A phenylalanine on a helix, surrounded by greasy side chains with basic residues nearby, marked this site on high mobility group B protein 2 from the obscura subgroup. The binder was a 124-residue nanobody.

Target sequence, possibly a single domain: MIHSRAINPYFVFLDQFRDNLKKRNIQNIKPTVVAKMCGQKWREMSKAQKSVYIKKAKENRDSRDSAGKFE

Starting nanobody: QVQLQESGGGLVQAGGSLRLSCAASGRTSSILFIGWFRQAPGKEREFVATVAVSVNTIVYADFVKGRFTLSRDNAKNMVYLQMNSLKPEDTAVYYCGALAGVGISTGGGLYDYWGQGTQVTVSS

Predicted complex (target, then binder):
Amino acid sequence: MIHSRAINPYFVFLDQFRDNLKKRNIQNIKPTVVAKMCGQKWREMSKAQKSVYIKKAKENRDSRDSAGKFE
Amino acid sequence: QVQLQESGGGLVQAGGSLRLSCAASGRTSSILFIGWFRQAPGKEREFVATVAVSVNTIVYADFVKGRFTLSRDNAKNMVYLQMNSLKPEDTAVYYCGALAGVGISTGGGLYDYWGQGTQVTVSS
Repeated sequence: MIHSRAINPYFVFLDQFRDNLKKRNIQNIKPTVVAKMCGQKWREMSKAQKSVYIKKAKENRDSRDSAGKFE
Repeated sequence: QVQLQESGGGLVQAGGSLRLSCAASGRTSSILFIGWFRQAPGKEREFVATVAVSVNTIVYADFVKGRFTLSRDNAKNMVYLQMNSLKPEDTAVYYCGALAGVGISTGGGLYDYWGQGTQVTVSS
């Protein structure tokens, strides 16, 4: 469900926000407003709530490292 | 879960006004965006207006500027769309839509919630 390729959990969360706004074709919202919302929400979230984004970021990091094993 | 119920649609002459209402219930504290979308026959659903709840920022689609006003009553979990200067091309089913989530029960996911829609018909 999460399609982000970011290796930072917060940026995985931010990418999900951006993707959902784009999917709904929500216009005229400033990137700074989106960033403020995401930052505020992220700080309010518990470790349990963040865990899916932490896991996805780790999966992305591990995938990138494995791909780099070829000469 | 979030439930949304629209009301206020109807038939109105061009130049007229209508006010749409959306009642939100359920896990309303999880709502990040709530607003209005519309779908005319044979067209894709299109964005009309929304509020970014945590920052109380309202944005509108380009075609709406100056004619429609989104407002809220947080105590009643109500969102309104005041539509003025209506045109025949505004004829559509209007949906209340919300983006919500990030709770433990959702695994951190974000979900769309939609009402059943209310018909707005603008005669020439």

All structures and outcomes here were computed, and none was confirmed by experiment. Numbering runs sequentially along each chain rather than by an antibody scheme. Each trial began from the best design so far, called the parent sequence.

## Trial 1: F33->Y/L110->V

In the binder, F33 of CDR1 lay against target F17, L21, I29 and M37, and L110 of CDR3 against target Q16, F17 and N20. The modeled complex suggested that F33->Y/L110->V left binding about unchanged, so the parent sequence stayed. Y33 hydrogen-bonded to target N20, while V110 touched only target Q16. A gain and a loss may have canceled.

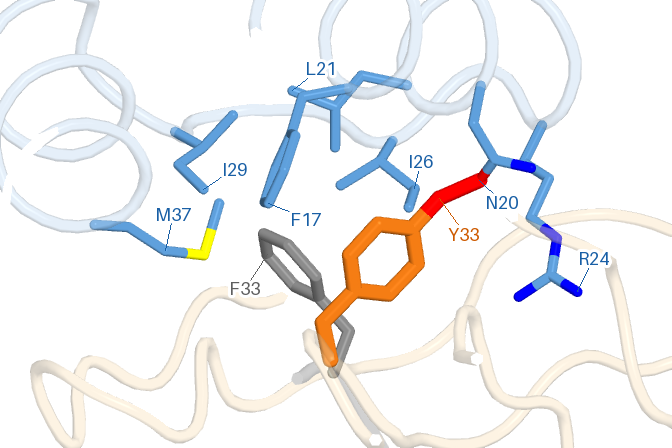
F33->Y, with the old side chain gray, the new one orange, and target residues including F17, N20 and L21 blue. Only one of the repeated predictions is pictured each time, with dashes for its possible hydrogen bonds; only those that persist from model to model count as bonds in the text.

## Trial 2: I104->S/L110->D

Binder I104 rested on target A48, and L110 on the helix around target F17. The I104->S/L110->D variant was predicted to be a far worse binder than the parent sequence. It could not be placed reliably. A charge beside F17 was a plausible cause, though neither mutation was tested alone.

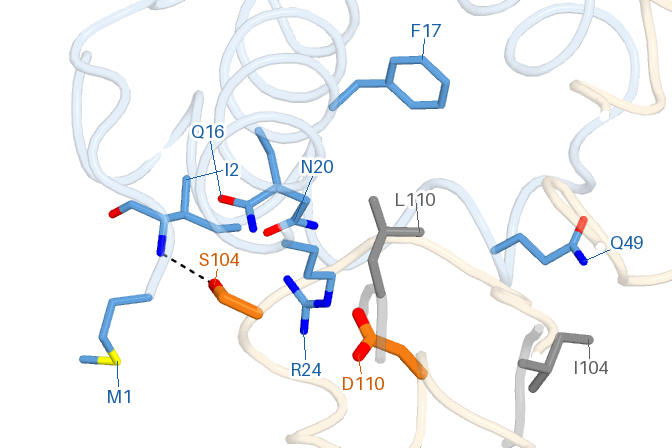
I104->S/L110->D, with target Q16, F17, N20 and Q49.

## Trial 3: F33->Y

F33->Y alone added a hydroxyl to the ring facing target F17, L21, I29 and M37. The modeled complex appeared more stable, and this became the parent sequence. Y33 packed against target F17, N20, L21 and I26, and both it and binder D112 gained hydrogen bonds to N20. Tyrosine probably suited a greasy patch with a polar rim, which implied that L110->V had offset the benefit in trial 1.

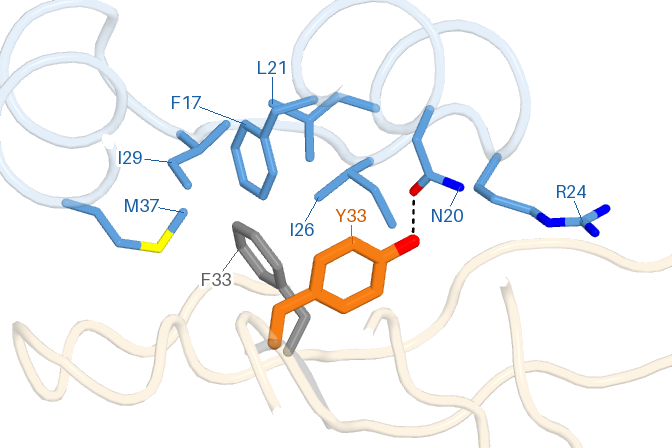
F33->Y among target F17, N20, L21 and I26.

## Trial 4: S29->N/L32->K

In CDR1, S29 grazed target K41, and L32 leaned on target F17 and K41. Introduced together, S29->N/L32->K was a predicted setback for binding. The nanobody sat differently, with neither new residue in steady contact. Lysine was likely a poor match for an aromatic ring and another positive charge, although S29->N may have contributed.

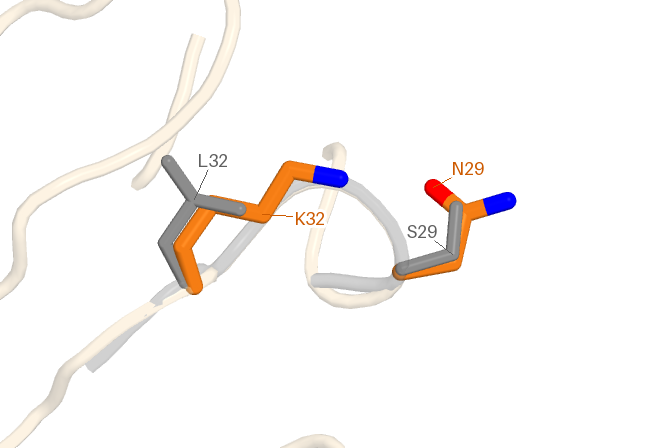
S29->N/L32->K, with the old binder laid onto the new pose and no target residue near enough to draw.

## Trial 5: I104->F/L110->F

Binder I104 touched target A48, while L110 now met target F13 and Q16. Here I104->F/L110->F kept predicted binding about steady and was not retained. The rings packed against those same partners, and binder Y33 picked up target R24. Extra hydrophobic bulk seemed tolerated but unrewarded.

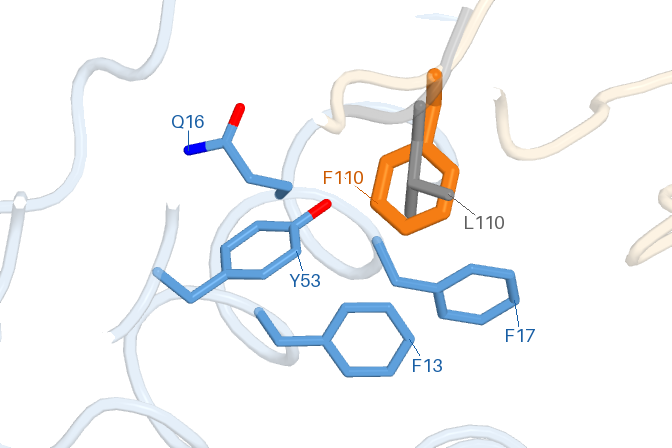
L110->F beside target F13, Q16, F17 and Y53.

## Trial 6: Y33->M/G107->R

Binder Y33 held its hydrogen bond to target N20, and G107 skimmed target S51 and V52. There was reason to expect that Y33->M/G107->R made binding weaker. M33 still covered the hydrophobic patch, but neither it nor binder D112 bonded to N20, and R107 found no lasting partner. That fit a role for the tyrosine hydroxyl, without clearing the arginine.

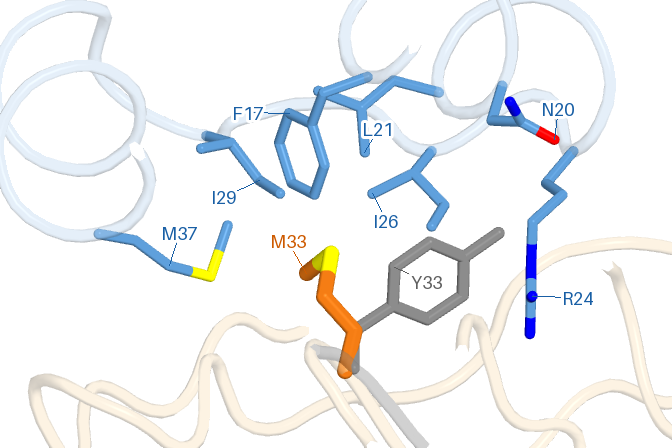
Y33->M among target F17, N20, L21, I29 and M37.

## Trial 7: I104->G

I104->G removed the CDR3 side chain that rested on target A48. The modeled complex suggested tighter binding, and the mutation joined Y33 in the parent sequence. G104 made no steady contact, so the contacts did not explain the gain. Glycine may have let the loop settle more comfortably.

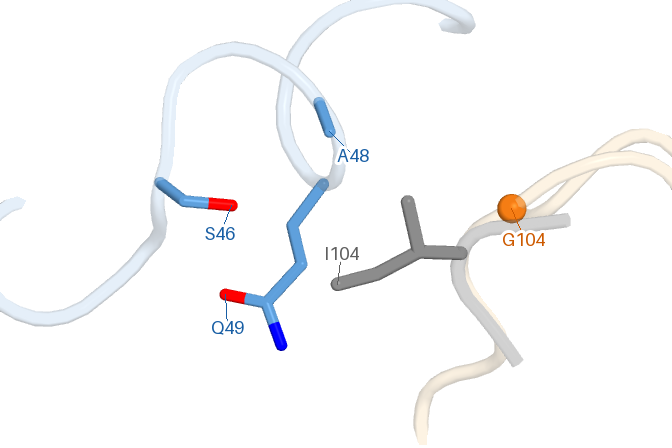
I104->G near target S46, A48 and Q49.

## Trial 8: V55->Q/D112->Q

Binder V55 in CDR2 sat on target K36 and M37, while D112 formed salt bridges with target K23 and R24 and a hydrogen bond with N20. The V55->Q/D112->Q variant was computed to be a far worse binder. No trustworthy pose emerged. Losing the negative charge was a likely cause, though a polar residue at 55 could also have hurt.

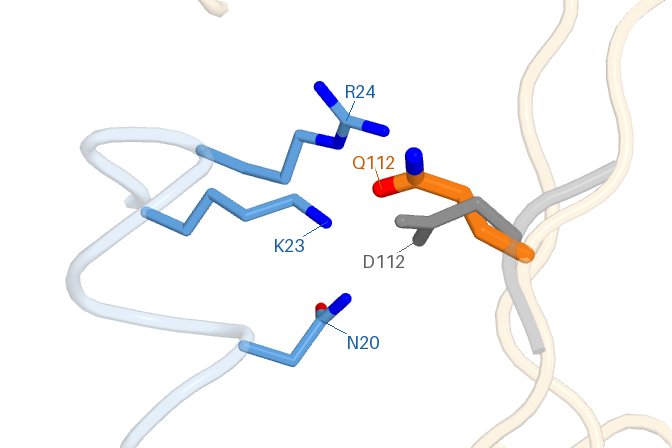
D112->Q laid onto the earlier pose, with target N20, K23 and R24.

## Trial 9: T50->P/S54->G

In CDR2, T50 only brushed target I26, and S54 target M37 and Q40. Carrying T50->P/S54->G, the modeled complex appeared far less stable. The nanobody shifted, neither new residue held a contact, and interactions elsewhere with target R24, N28 and M37 were lost. Proline in a strand and a flexible glycine may have disturbed the shape of CDR2.

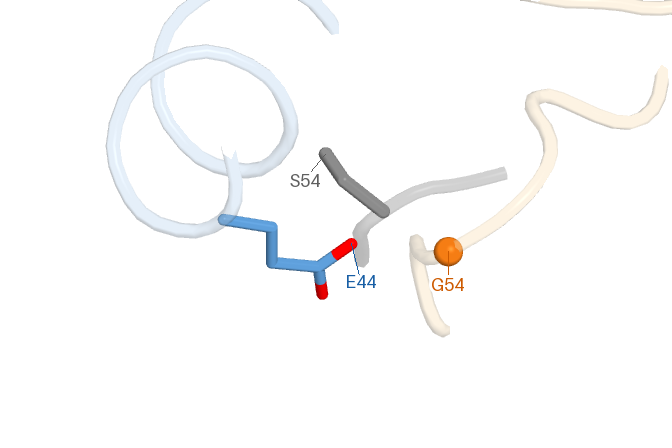
S54->G near target E44, with the old binder laid onto the new pose.

## Trial 10: L32->E/G108->V

Binder L32 nestled among target F13, F17, M37 and K41, and G108 grazed target V52. Introducing L32->E/G108->V was a large setback for predicted binding. The placement became uncertain. Burying a carboxylate probably cost more than nearby K41 could repay, though the valine may have shared the blame.

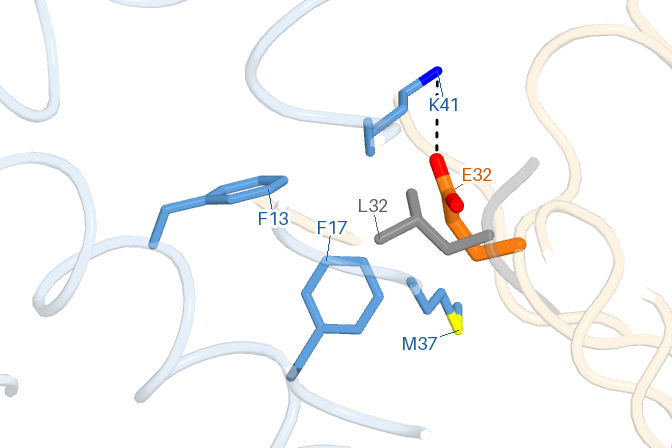
L32->E among target F13, F17, M37 and K41.

## Trial 11: S54->F/G108->L

Binder S54 lay at the edge of target M37 and Q40, and G108 just reached target V52. Here S54->F/G108->L lowered predicted binding. F54 packed against target M37 and K41, while L108 still hardly met V52. The contacts did not account for the loss; perhaps the ring was too large, or CDR3 needed its glycine.

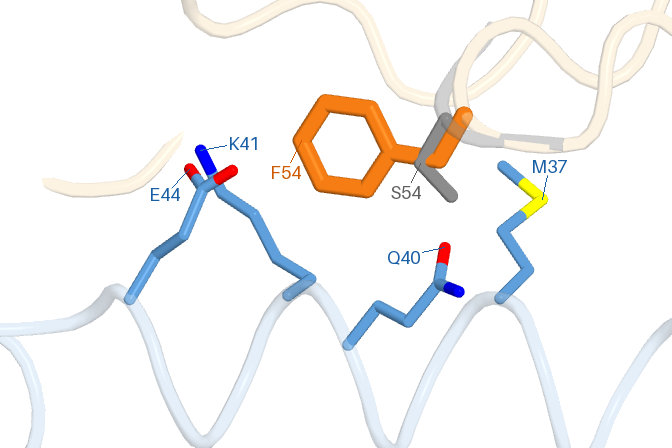
S54->F beside target M37, Q40, K41 and E44.

## Trial 12: V59->I/L99->T

Binder V59 lay on target loop residues N28 and I29, and L99 on target F17 and N20. V59->I/L99->T was expected to make binding much weaker. There was no dependable pose to inspect. A shorter, polar threonine uncovering F17 seemed likelier to matter than the conservative change at 59, but the two were not separated.

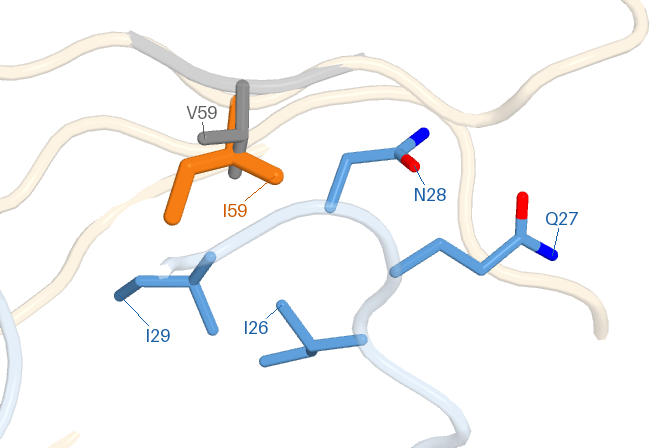
V59->I laid onto the earlier pose, with target I26, Q27, N28 and I29.

## Trial 13: G103->E

G103->E put a side chain on a CDR3 position with no steady target contact. The modeled complex suggested essentially unchanged binding, and the parent sequence stayed. E103 reached target Q49, a contact perhaps too peripheral to matter alone.

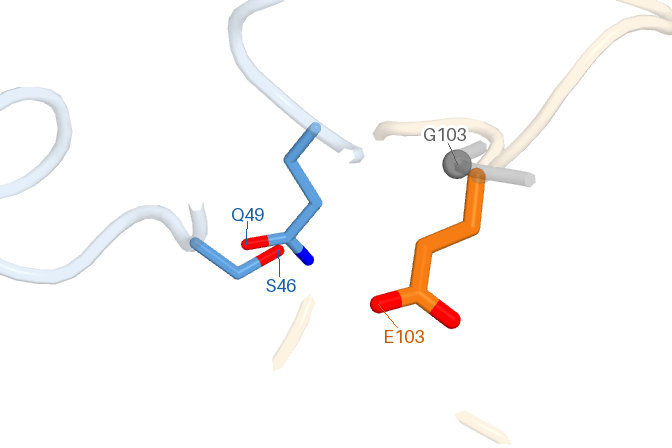
G103->E near target S46 and Q49.

## Trial 14: D112->Y

D112->Y replaced the binder aspartate that engaged target N20, K23 and R24. This variant was predicted to be a far worse binder. Y112 packed against N20 and R24 and bonded to the N20 backbone, but the salt bridges vanished. Binder Y33 also lost N20, and L110 its backbone bond to target Q16. The carboxylate apparently supported a polar network that packing could not replace.

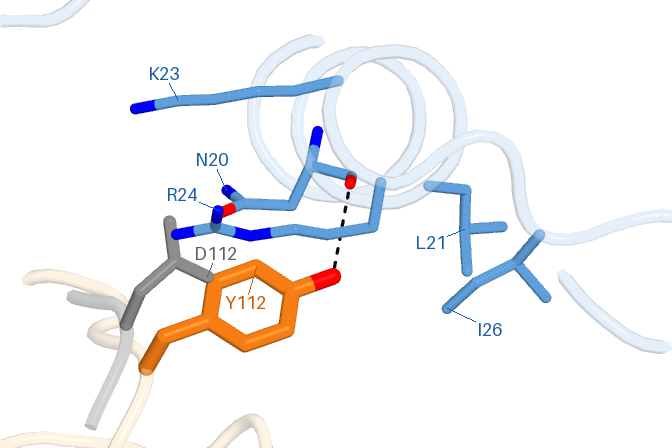
D112->Y beside target N20, K23 and R24.

## Trial 15: S54->K

Binder S54 made only glancing contact with target M37 and Q40. Carrying S54->K, the modeled complex appeared less stable. K54 formed a salt bridge with target E44, but the nanobody shifted and binder D62 lost its hydrogen bond to target N28. The new ion pair probably came at the expense of the overall fit.

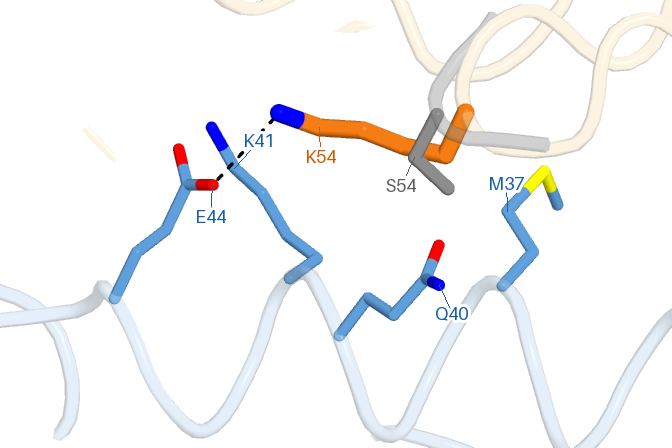
S54->K with target M37, Q40, K41 and E44.

## Trial 16: L32->F/D112->F

Binder L32 sat among target F13, F17, M37 and K41, and D112 paired with target K23 and R24. Together, L32->F/D112->F was a severe predicted setback. No reliable arrangement was found. Given trial 14, losing the aspartate could have sufficed, so phenylalanine at 32 remained an open question.

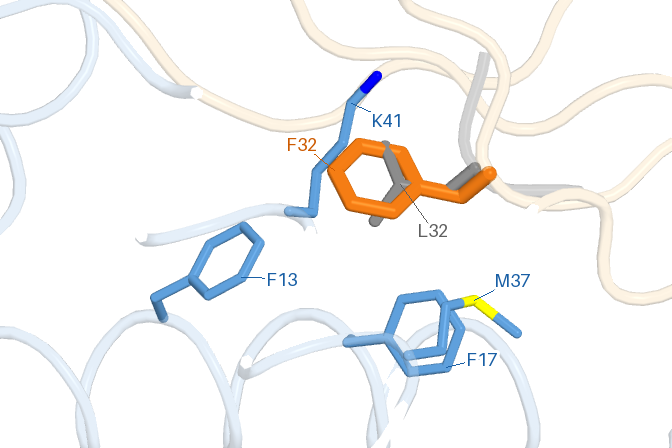
L32->F among target F13, F17, M37 and K41.

## Trial 17: G108->N/L110->I

Binder G108 skimmed target V52, while L110 covered target F13, Q16 and F17 and made a backbone hydrogen bond to Q16. Here G108->N/L110->I lowered computed binding. N108 had no steady partner, and I110 lost both F13 and the hydrogen bond. Branching near the backbone may have fit poorly at 110, as suspected for valine, though losing G108 could also have mattered.

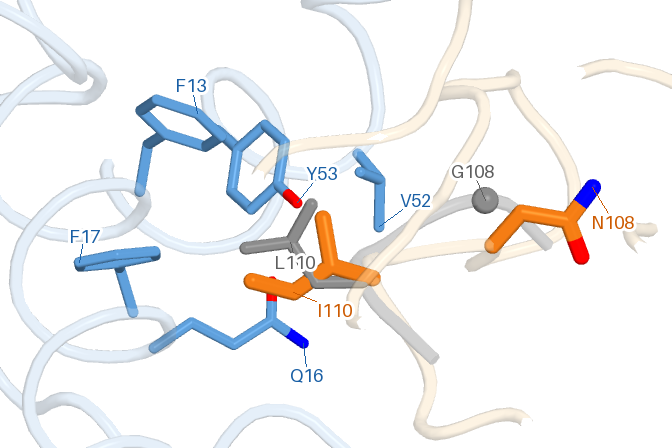
G108->N/L110->I with target F13, Q16, F17 and V52.

## Trial 18: A52->L/S54->V

In CDR2, A52 touched target M37, and S54 brushed target M37 and Q40. There was reason to expect that A52->L/S54->V made binding stronger, and both entered the parent sequence. L52 reached target I29 as well as M37, and V54 settled against M37, Q40 and K41. Moderately larger aliphatic groups probably filled space around the methionine, though their separate shares were unknown.

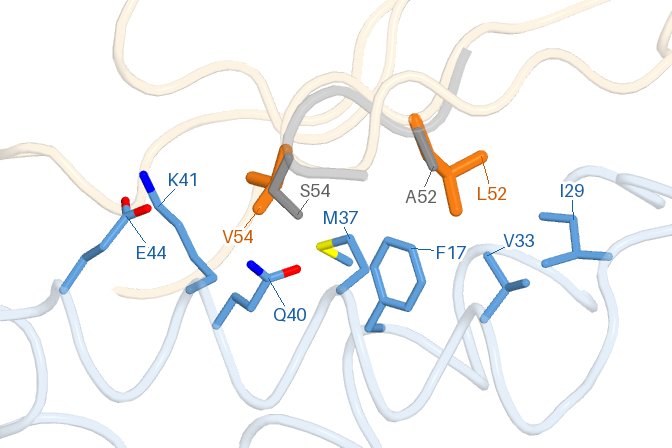
A52->L/S54->V with target I29, M37, Q40 and K41.

## Trial 19: G101->V/G103->E

In CDR3, G101 had no steady contact, and G103 grazed target Q49. The G101->V/G103->E variant was predicted to be a better binder and was kept. V101 packed against target M45 and Q49, and E103 against A48 and Q49. Since G103->E alone had been neutral in an earlier parent sequence, the gain likely came from the valine or from the pairing.

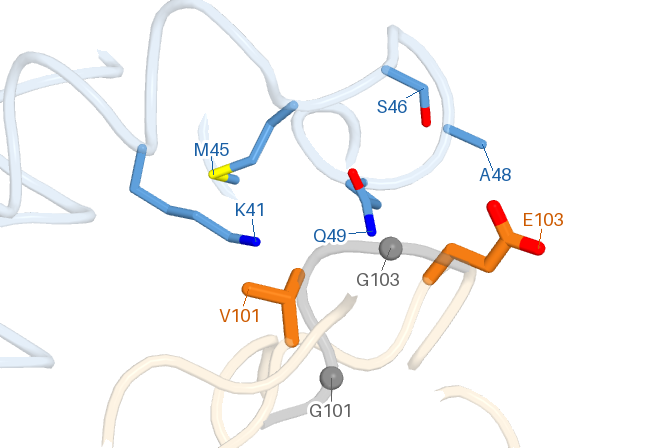
G101->V/G103->E near target M45, A48 and Q49, with the old binder laid onto the new pose.

## The best design and what the target favored

The best design carried F33->Y/A52->L/S54->V/G101->V/G103->E/I104->G. It was predicted to bind far better than the start, with a confidently modeled interface.

Final sequence: QVQLQESGGGLVQAGGSLRLSCAASGRTSSILYIGWFRQAPGKEREFVATVLVVVNTIVYADFVKGRFTLSRDNAKNMVYLQMNSLKPEDTAVYYCGALAVVEGSTGGGLYDYWGQGTQVTVSS

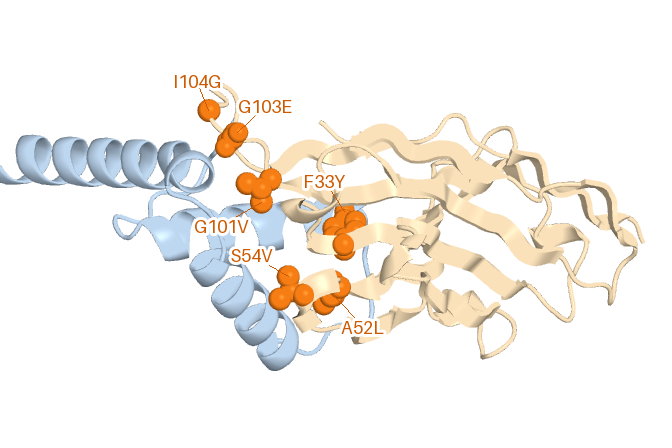
The final complex, with the target pale blue, the binder pale orange, and side chains that differ from the start as orange spheres.

The predictions favored hydrophobic cover over target F17, supplied by binder L32, L99 and L110, plus a tyrosine at 33 that could also bond to target N20. Beside that core they favored aspartate at binder 112, bonded to N20 and paired with target R24. Binder F47, V59, Y60 and D62 held the target loop from N25 to I29. At the edges, the better designs had medium aliphatic side chains at binder 52, 54 and 101, facing target I29, M37 and M45, and glycine at 104.

The clearest things to avoid in the binder were replacing D112 and putting lysine at 54. Less certainly, because they came with other mutations, the predictions also disfavored charges at 32 or 110, a polar residue at 99, proline at 50 and replacing G108.